User: What chemical problem does this thioredoxin-like fold domain-containing protein from Rhodobacterales pose for a nanobody?

Target: MRILLKSLTFFTLALFLSSNFLNAADKFNLIYVEQQGCIYCEIWDEELSAIYPKTDEGNFAPLVRVDISEYEEKIEFVNPVVFTPTFILTKNLREIARIEGYIGDDLFWGMLEVVLKRETNFDEDLIKVNE

Starting nanobody: DVQLVESGGGSVQAGGSLRLSCAASGKSLIIYQVGWFRQAPGKEREGVAAGLFYEGYSYYADSVKGRFTVSLDNAENTVYLQMNSLKPEDTALYYCAAHGARLTTRSALRNQNYWGQGTQVTVSS

Predicted starting complex, target first:
């Protein structure tokens, strides 16, 4: 009875810790606001759309595509989106940062890294560990 | 049409400083994002700095971090790249690019990227 009670206590504590860890995890997304005929959206798609989900950034903040004419009530934007492409970093569907426009892949990745490091727990060491 | 014009390039000794300017010609432009690129002979163009001035983010490539600073003068609608502690490997043709909209189209789904023609920076040892 004593050993069974200790085992039950450890099992309950482990479940509690696992539940707390899972409940503490934030969900991040990169909302890609696009529209038909957007030249720089087409360029981003050509250069990066197949690559993005394979990166640590893409795994951390999965891409969600939204047409600028279709309002997503679940996503809380800070300001209206008036440009395409616009990339909106969300935490639990709330905007925490945005990158307006696309002027090249080098600067996209560089700026995205700056934003992720400042606004989230994204860590370059996580990239190295996961590879 | 709107054109970006770089200026402030030139020759300087290693350890010196230059300030590049990037200004829109002809018409008012709201600049939301700026990028600075450079290309040395025989090399691919590389992005070295970027600014999201309204959101307050700046990016710098590792090769220039701590030496270069990007800024915006709203009154002059001019973007600057301050380059300090210059090295011979900073020698390149420097370009600015901007994502922006004309002031006359507040709801502008007609946002565009604009490019400069480049300004030469030469750093002698």
């Amino acid at each position: 009875m004593r050993i069974l009670l200790k085992s039950l206590t450890f099992f309950t504590l482990a479940l509690f810790l696992s539940s707390n860890f899972l409940n503490a995890a934030d969900k991040f997304n990169l909302i890609y606001v696009e529209q038909q005929g957007c030249i720089y959206c087409e360029i981003w798609d050509e250069e990066l759309s197949a690559i993005y989900p394979k990166t640590d950034e893409g795994n951390f903040a999965p891409l969600v595509r939204v047409d600028i004419s279709e309002y997503e009530e679940k996503i809380e934007f800070v300001n209206p989106v008036v440009f395409t492409p616009t990339f909106i970093l969300t935490k639990n569907l709330r905007e925490i940062a945005r990158i307006e426009g696309y002027i090249g892949d080098d600067l996209f990745w560089g700026m995205l890294e700056v934003v992720l490091k400042r606004e989230t727990n994204f860590d370059e060491d996580l990239i190295k560990v996961n590879e | 049409d709107v054109q970006l014009v770089e200026s402030g390039g030139g020759s300087v000794q290693a350890g010196g400083s230059l300030r590049l300017s990037c200004a829109a010609s002809g018409k008012s432009l709201i600049i939301y994002q700026v990028g600075w690129f450079r290309q040395a002979p025989g090399k691919e163009r590389e992005g070295v700095a970027a600014g999201l001035f309204y959101e307050g983010y700046s990016y710098y490539a590792d090769s220039v971090k701590g030496r270069f600073t990007v800024s915006l003068d709203n009154a002059e609608n001019t973007v600057y790249l301050q380059m300090n502690s210059l090295k011979p490997e900073d020698t390149a043709l420097y370009y600015c690019a901007a994502h922006g909209a004309r002031l006359t189209t507040r709801s502008a789904l007609r946002n565009q990227n604009y490019w400069g023609q480049g300004t030469q920076v030469t750093v002698s040892s």

Reply: The site mixes oily side chains with charged ones and exposed backbone, so a binder must cover hydrophobic surface while satisfying the polar groups it buries. On the target, a helix presents Leu107, Met111 and Val114, with Arg118 and Glu119 at its end. Nearby lie a strand bearing Arg98 and Glu100, and loops bearing Phe83 and Ile103.

All structures and binding effects here, however plausible, are predictions rather than measurements. Numbering runs sequentially along each chain, not by an antibody scheme, and every change is to the nanobody.

User: What does Gly56→Trp/Asn113→Trp do as a first step?

Reply: Predicted affinity decreases sharply. In the starting design, CDR2's Gly56 makes a backbone hydrogen bond to target Arg118, while CDR3's Asn113 rests on target Tyr40 and hydrogen-bonds to the Tyr102 backbone. The variant has no reliable pose. Either large ring might crowd the interface.

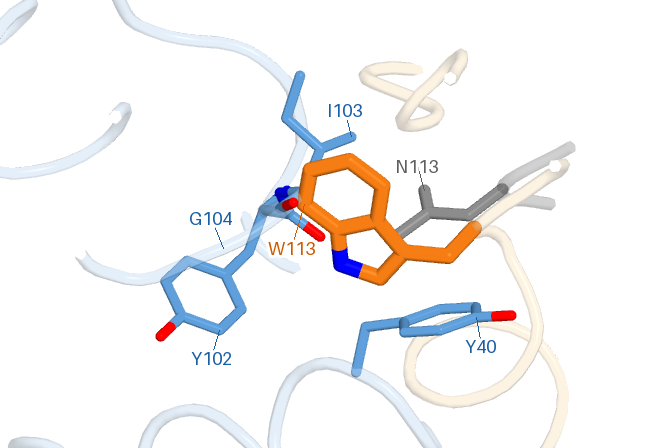
Asn113→Trp overlaid on the earlier pose near Tyr40 and Tyr102, with the old side chain gray, the new one orange and target residues blue. Throughout, dashed lines are the polar contacts of just the one model drawn; the discussion ignores those that don't recur across predictions.

User: And Asn113→Tyr alone?

Reply: It scores far below the starting design, again without a dependable pose. A large aromatic ring probably fits poorly beside target Tyr40 and Tyr102.

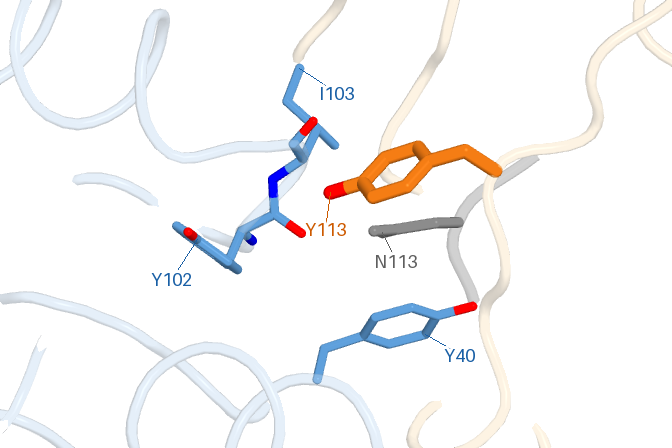
Asn113→Tyr overlaid on the earlier pose near Tyr40, Tyr102 and Ile103.

User: What about Glu55→Gln/Asn113→Leu?

Reply: The pair is predicted to boost binding and becomes the running best. Glu55 in CDR2 lay against target Arg98, close to the like charge of Glu100. Neutral glutamine keeps the first contact and hydrogen-bonds to Glu100. Leu113 touches target Tyr40 and Ile103, and although it gives up the bond to the Tyr102 backbone, binder His99 now makes one. Relieved repulsion and added hydrophobic contact are both plausible causes, and this step cannot separate them.

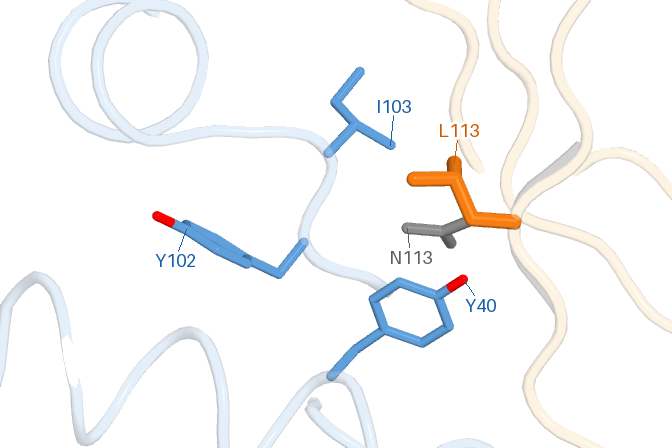
Asn113→Leu beside Tyr40, Tyr102 and Ile103.

User: From there, Gly100→Asp/Leu113→Val?

Reply: This scores below the running best. CDR3's Gly100 grazed target Phe83, whereas aspartate finds no stable partner. Val113 keeps leucine's contacts and adds a backbone bond to target Tyr40, and binder Leu103 reaches target Val82. However, binder Tyr32 leaves target Glu100, and binder Gln33 loses its bonds to the backbone of Glu100 and Gly101. Those losses may outweigh the gains.

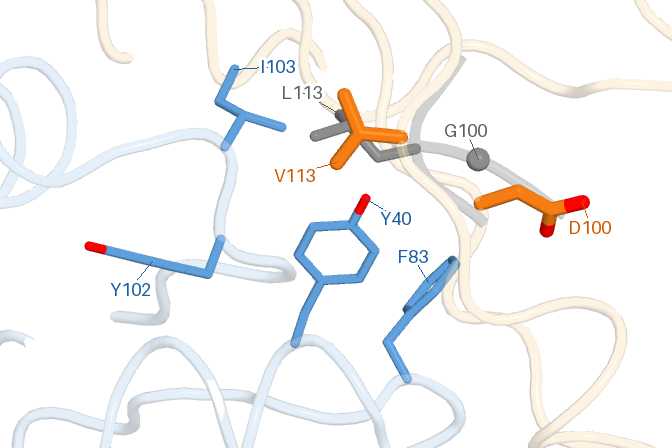
Leu113→Val and Gly100→Asp with Tyr40, Phe83 and Ile103.

User: How does Tyr57→Glu fare?

Reply: It is predicted to be very harmful. Tyr57 in CDR2 lies across target Ala97, Met111, Val115 and Arg118, and hydrogen-bonds to Glu119. No credible pose emerges with glutamate, which would remove the ring and put a negative charge near that acid.

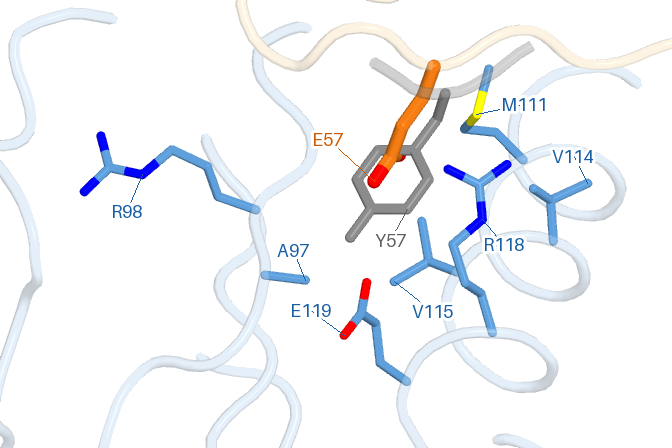
Tyr57→Glu overlaid on the earlier pose near Val115, Arg118 and Glu119.

User: And Ala50→Pro?

Reply: Predicted affinity decreases steeply, and the pose becomes uncertain. Ala50, at the start of CDR2, sets its methyl group against target Leu107. Proline lacks a backbone NH and may distort the strand supporting this loop.

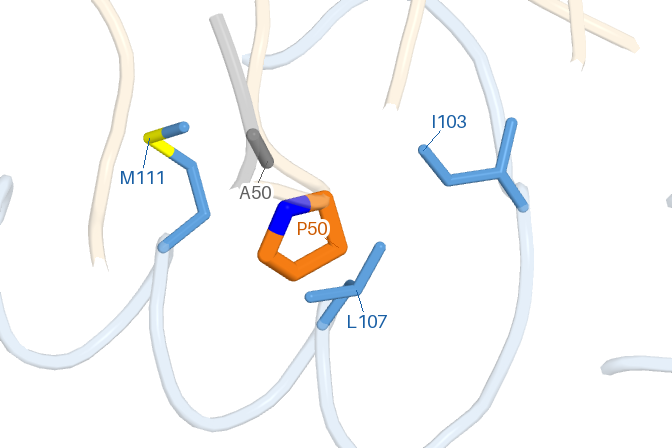
Ala50→Pro overlaid on the earlier pose near Ile103, Leu107 and Met111.

User: What happens with Tyr57→Ser?

Reply: Serine is predicted to diminish binding greatly, and gives no trustworthy pose. It retains a hydroxyl but is probably too short to reach target Glu119 or cover Val115. Since it is uncharged, repulsion cannot be the whole explanation at this position.

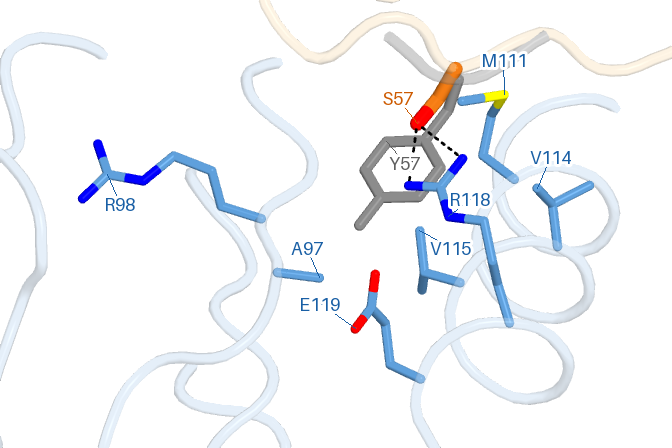
Tyr57→Ser with Ala97, Val115, Arg118 and Glu119.

User: What of Leu52→Thr/Leu109→Val?

Reply: Together they are predicted to be harmful. CDR2's Leu52 nestles against target Ile99 and Met111, while threonine only brushes Met111. CDR3's Leu109 meets target Val82, a contact valine does not sustain. Both shorter side chains give up hydrophobic contact, so either could be responsible.

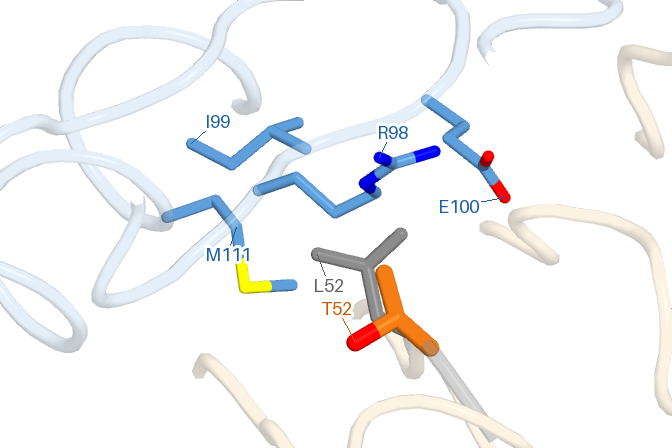
Leu52→Thr near Ile99 and Met111.

User: And Tyr59→Val?

Reply: That scores far below the running best. Tyr59 in CDR2 spreads over target Leu107, Gly110, Met111 and Val114, where glycine's lack of a side chain leaves room for a flat ring. Valine yields no reliable pose and, though hydrophobic, likely cannot span this patch.

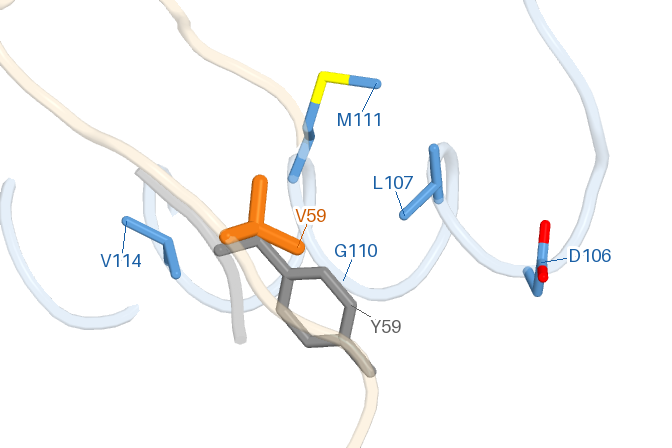
Tyr59→Val with Leu107, Gly110, Met111 and Val114.

User: How about Gly100→Arg/Leu113→Ile?

Reply: Predicted affinity decreases by a wide margin. Arg100 makes fuller contact with target Phe83 than glycine did, and Ile113 keeps Tyr40 and Ile103. But binder Tyr32 loses target Phe83 and Glu100, and binder Gln55 trades its Glu100 bond for a backbone bond to Arg118. Arginine may displace Tyr32, though the effect of isoleucine cannot be separated out.

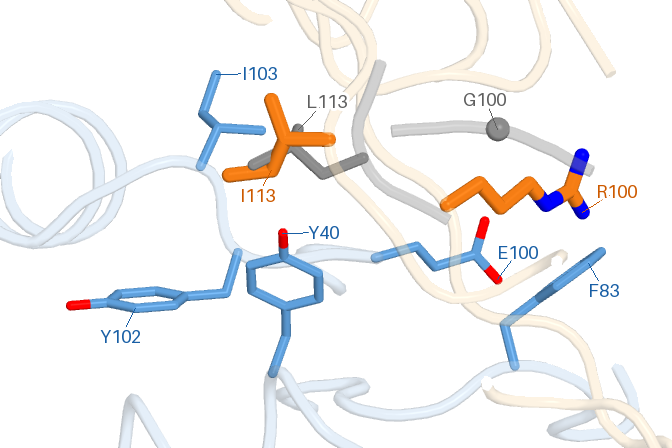
Leu113→Ile and Gly100→Arg with Tyr40, Phe83, Glu100 and Ile103.

User: What does Gly56→Pro do?

Reply: It is predicted to be helpful, and joins Gln55 and Leu113 in the running best. Proline keeps glycine's backbone hydrogen bond to target Arg118 and adds no contact, so the contacts do not explain the gain. Its ring may stiffen CDR2 in a shape suited to binding.

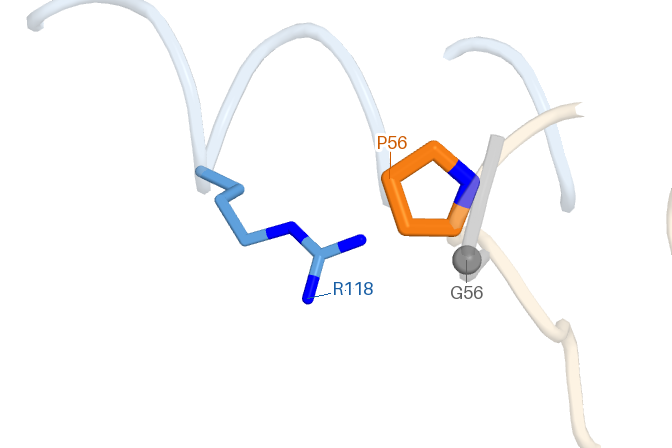
Gly56→Pro beside Arg118.

User: On that design, Ala50→Val/Tyr57→Arg?

Reply: These changes are predicted to diminish binding severely, with no dependable pose. Valine could crowd target Leu107, which alanine already touches. Arginine might pair with target Glu119, but it sacrifices the aromatic ring and brings positive charge near Arg118. The blame cannot be divided, though the other replacements of Tyr57 also fared badly.

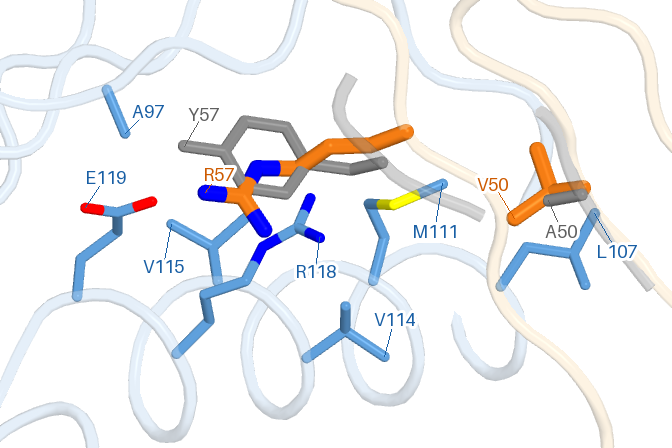
Tyr57→Arg and Ala50→Val overlaid on the earlier pose near Leu107, Arg118 and Glu119.

User: And His99→Gly?

Reply: A large decrease in affinity is predicted. His99 in CDR3 touches target Tyr40, Phe83, Gly101, Tyr102 and Ile103, and hydrogen-bonds to the Tyr102 backbone. Glycine gives no convincing pose, presumably because it empties this space and loosens the loop.

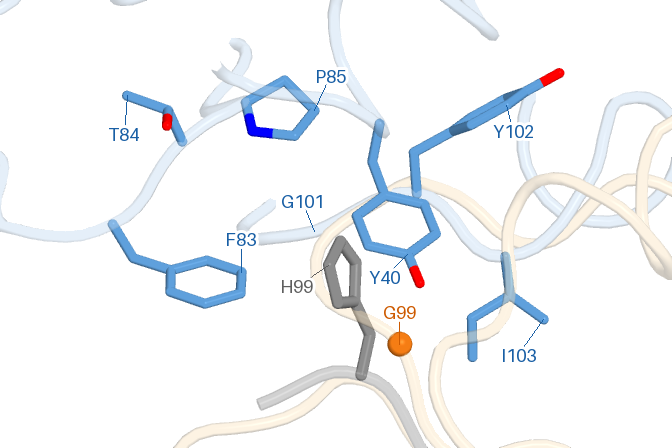
His99→Gly overlaid on the earlier pose near Tyr40, Phe83 and Tyr102.

User: What about Val34→Gly?

Reply: It is predicted to be harmless, scoring about level with the running best, and is not carried forward. Either residue at this CDR1 position only skims target Ile103. Binder His99 loses its Ile103 contact, apparently at little cost.

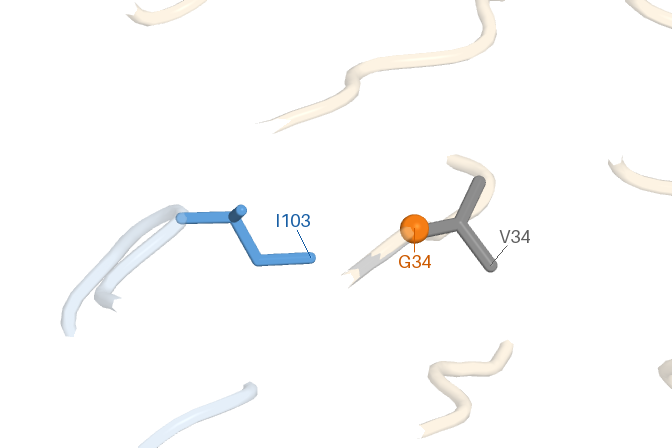
Val34→Gly near Ile103.

User: How does Tyr59→Gln compare?

Reply: Glutamine scores far below the running best and has no credible pose. It is longer than valine, but its polar amide seems a poor substitute for a ring over target Leu107, Met111 and Val114.

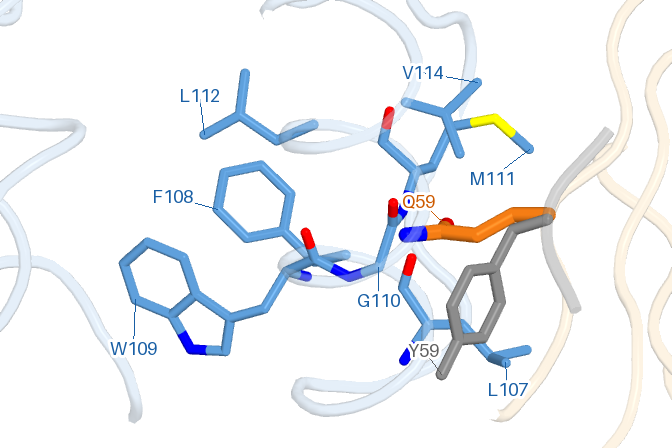
Tyr59→Gln overlaid on the earlier pose near Leu107, Gly110, Met111 and Val114.

User: And Ser58→Thr?

Reply: This change is predicted to be very harmful. Both residues make only glancing contact with target Met111 and Val114. Elsewhere, binder Gln55 switches its hydrogen bond from target Glu100 to the Arg98 backbone, and binder Asn111 leaves target Phe83. The added methyl may shift CDR2, but these differences hardly explain so large a drop.

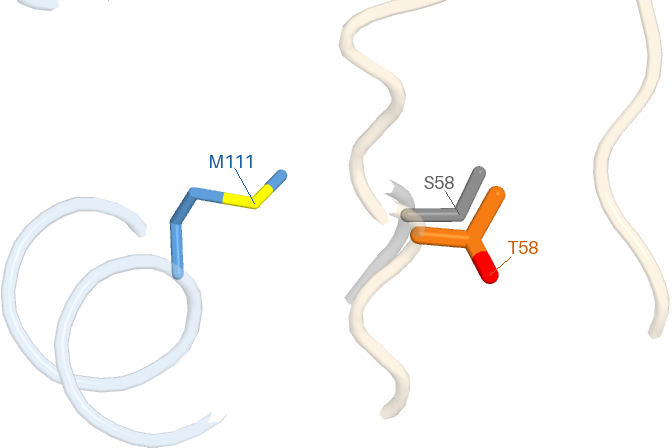
Ser58→Thr near Met111.

User: What does Gly35→Gln do?

Reply: Predicted affinity decreases sharply. Gly35, at the end of CDR1, lies just within reach of target Ile103 and Leu107. Glutamine leaves the pose unresolved, perhaps because it forces a polar side chain into a tight, oily space.

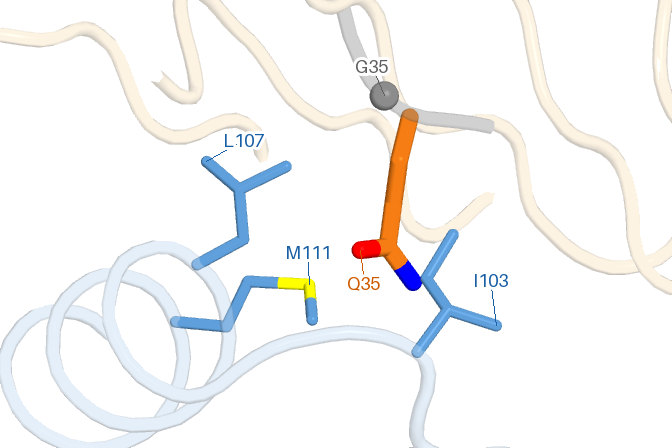
Gly35→Gln with Ile103, Leu107 and Met111.

User: Which design is best overall?

Reply: The one carrying Glu55→Gln/Gly56→Pro/Asn113→Leu. It scores far above the starting design, and its modelled interface is confident.

Final nanobody: DVQLVESGGGSVQAGGSLRLSCAASGKSLIIYQVGWFRQAPGKEREGVAAGLFYQPYSYYADSVKGRFTVSLDNAENTVYLQMNSLKPEDTALYYCAAHGARLTTRSALRNQLYWGQGTQVTVSS

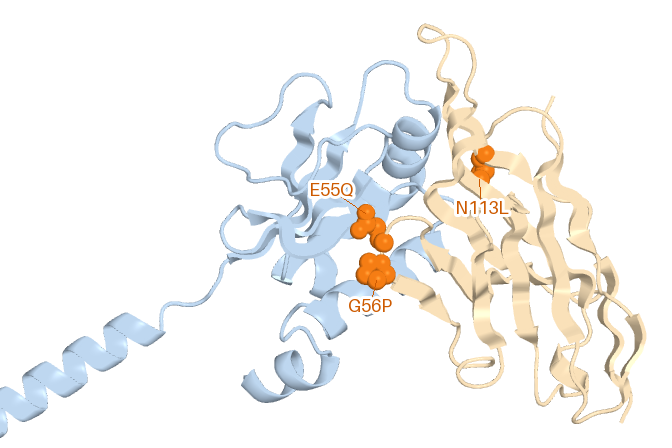
The final complex, with the target pale blue, the binder pale orange and the side chains that differ from the start as orange spheres.

User: So what does this target want from a binder?

Reply: The predictions favor tyrosines at binder positions 57 and 59 to cover the target helix, with Tyr57 also bonding to Glu119. They favor histidine at 99, filling the space by target Tyr40 and Phe83 and bonding to the Tyr102 backbone. Proline suits position 56. Neutral Gln55 beside target Glu100 and aliphatic Leu113 against Tyr40 and Ile103 are favored as a pair.

Binder Leu52 on target Ile99 and Met111, and Leu109 by Val82, seem worth keeping, though they were only changed together. Binder Tyr32, Gln33, Phe37, Gly47 and Asn111 also contribute contacts, but were never varied.

The predictions argue for keeping binder Gly35, Ala50 and Ser58 small, and against large aromatics at 113 or removing the rings at 57, 59 and 99. Charged residues at binder position 100 also look unfavorable, although both came with a second change.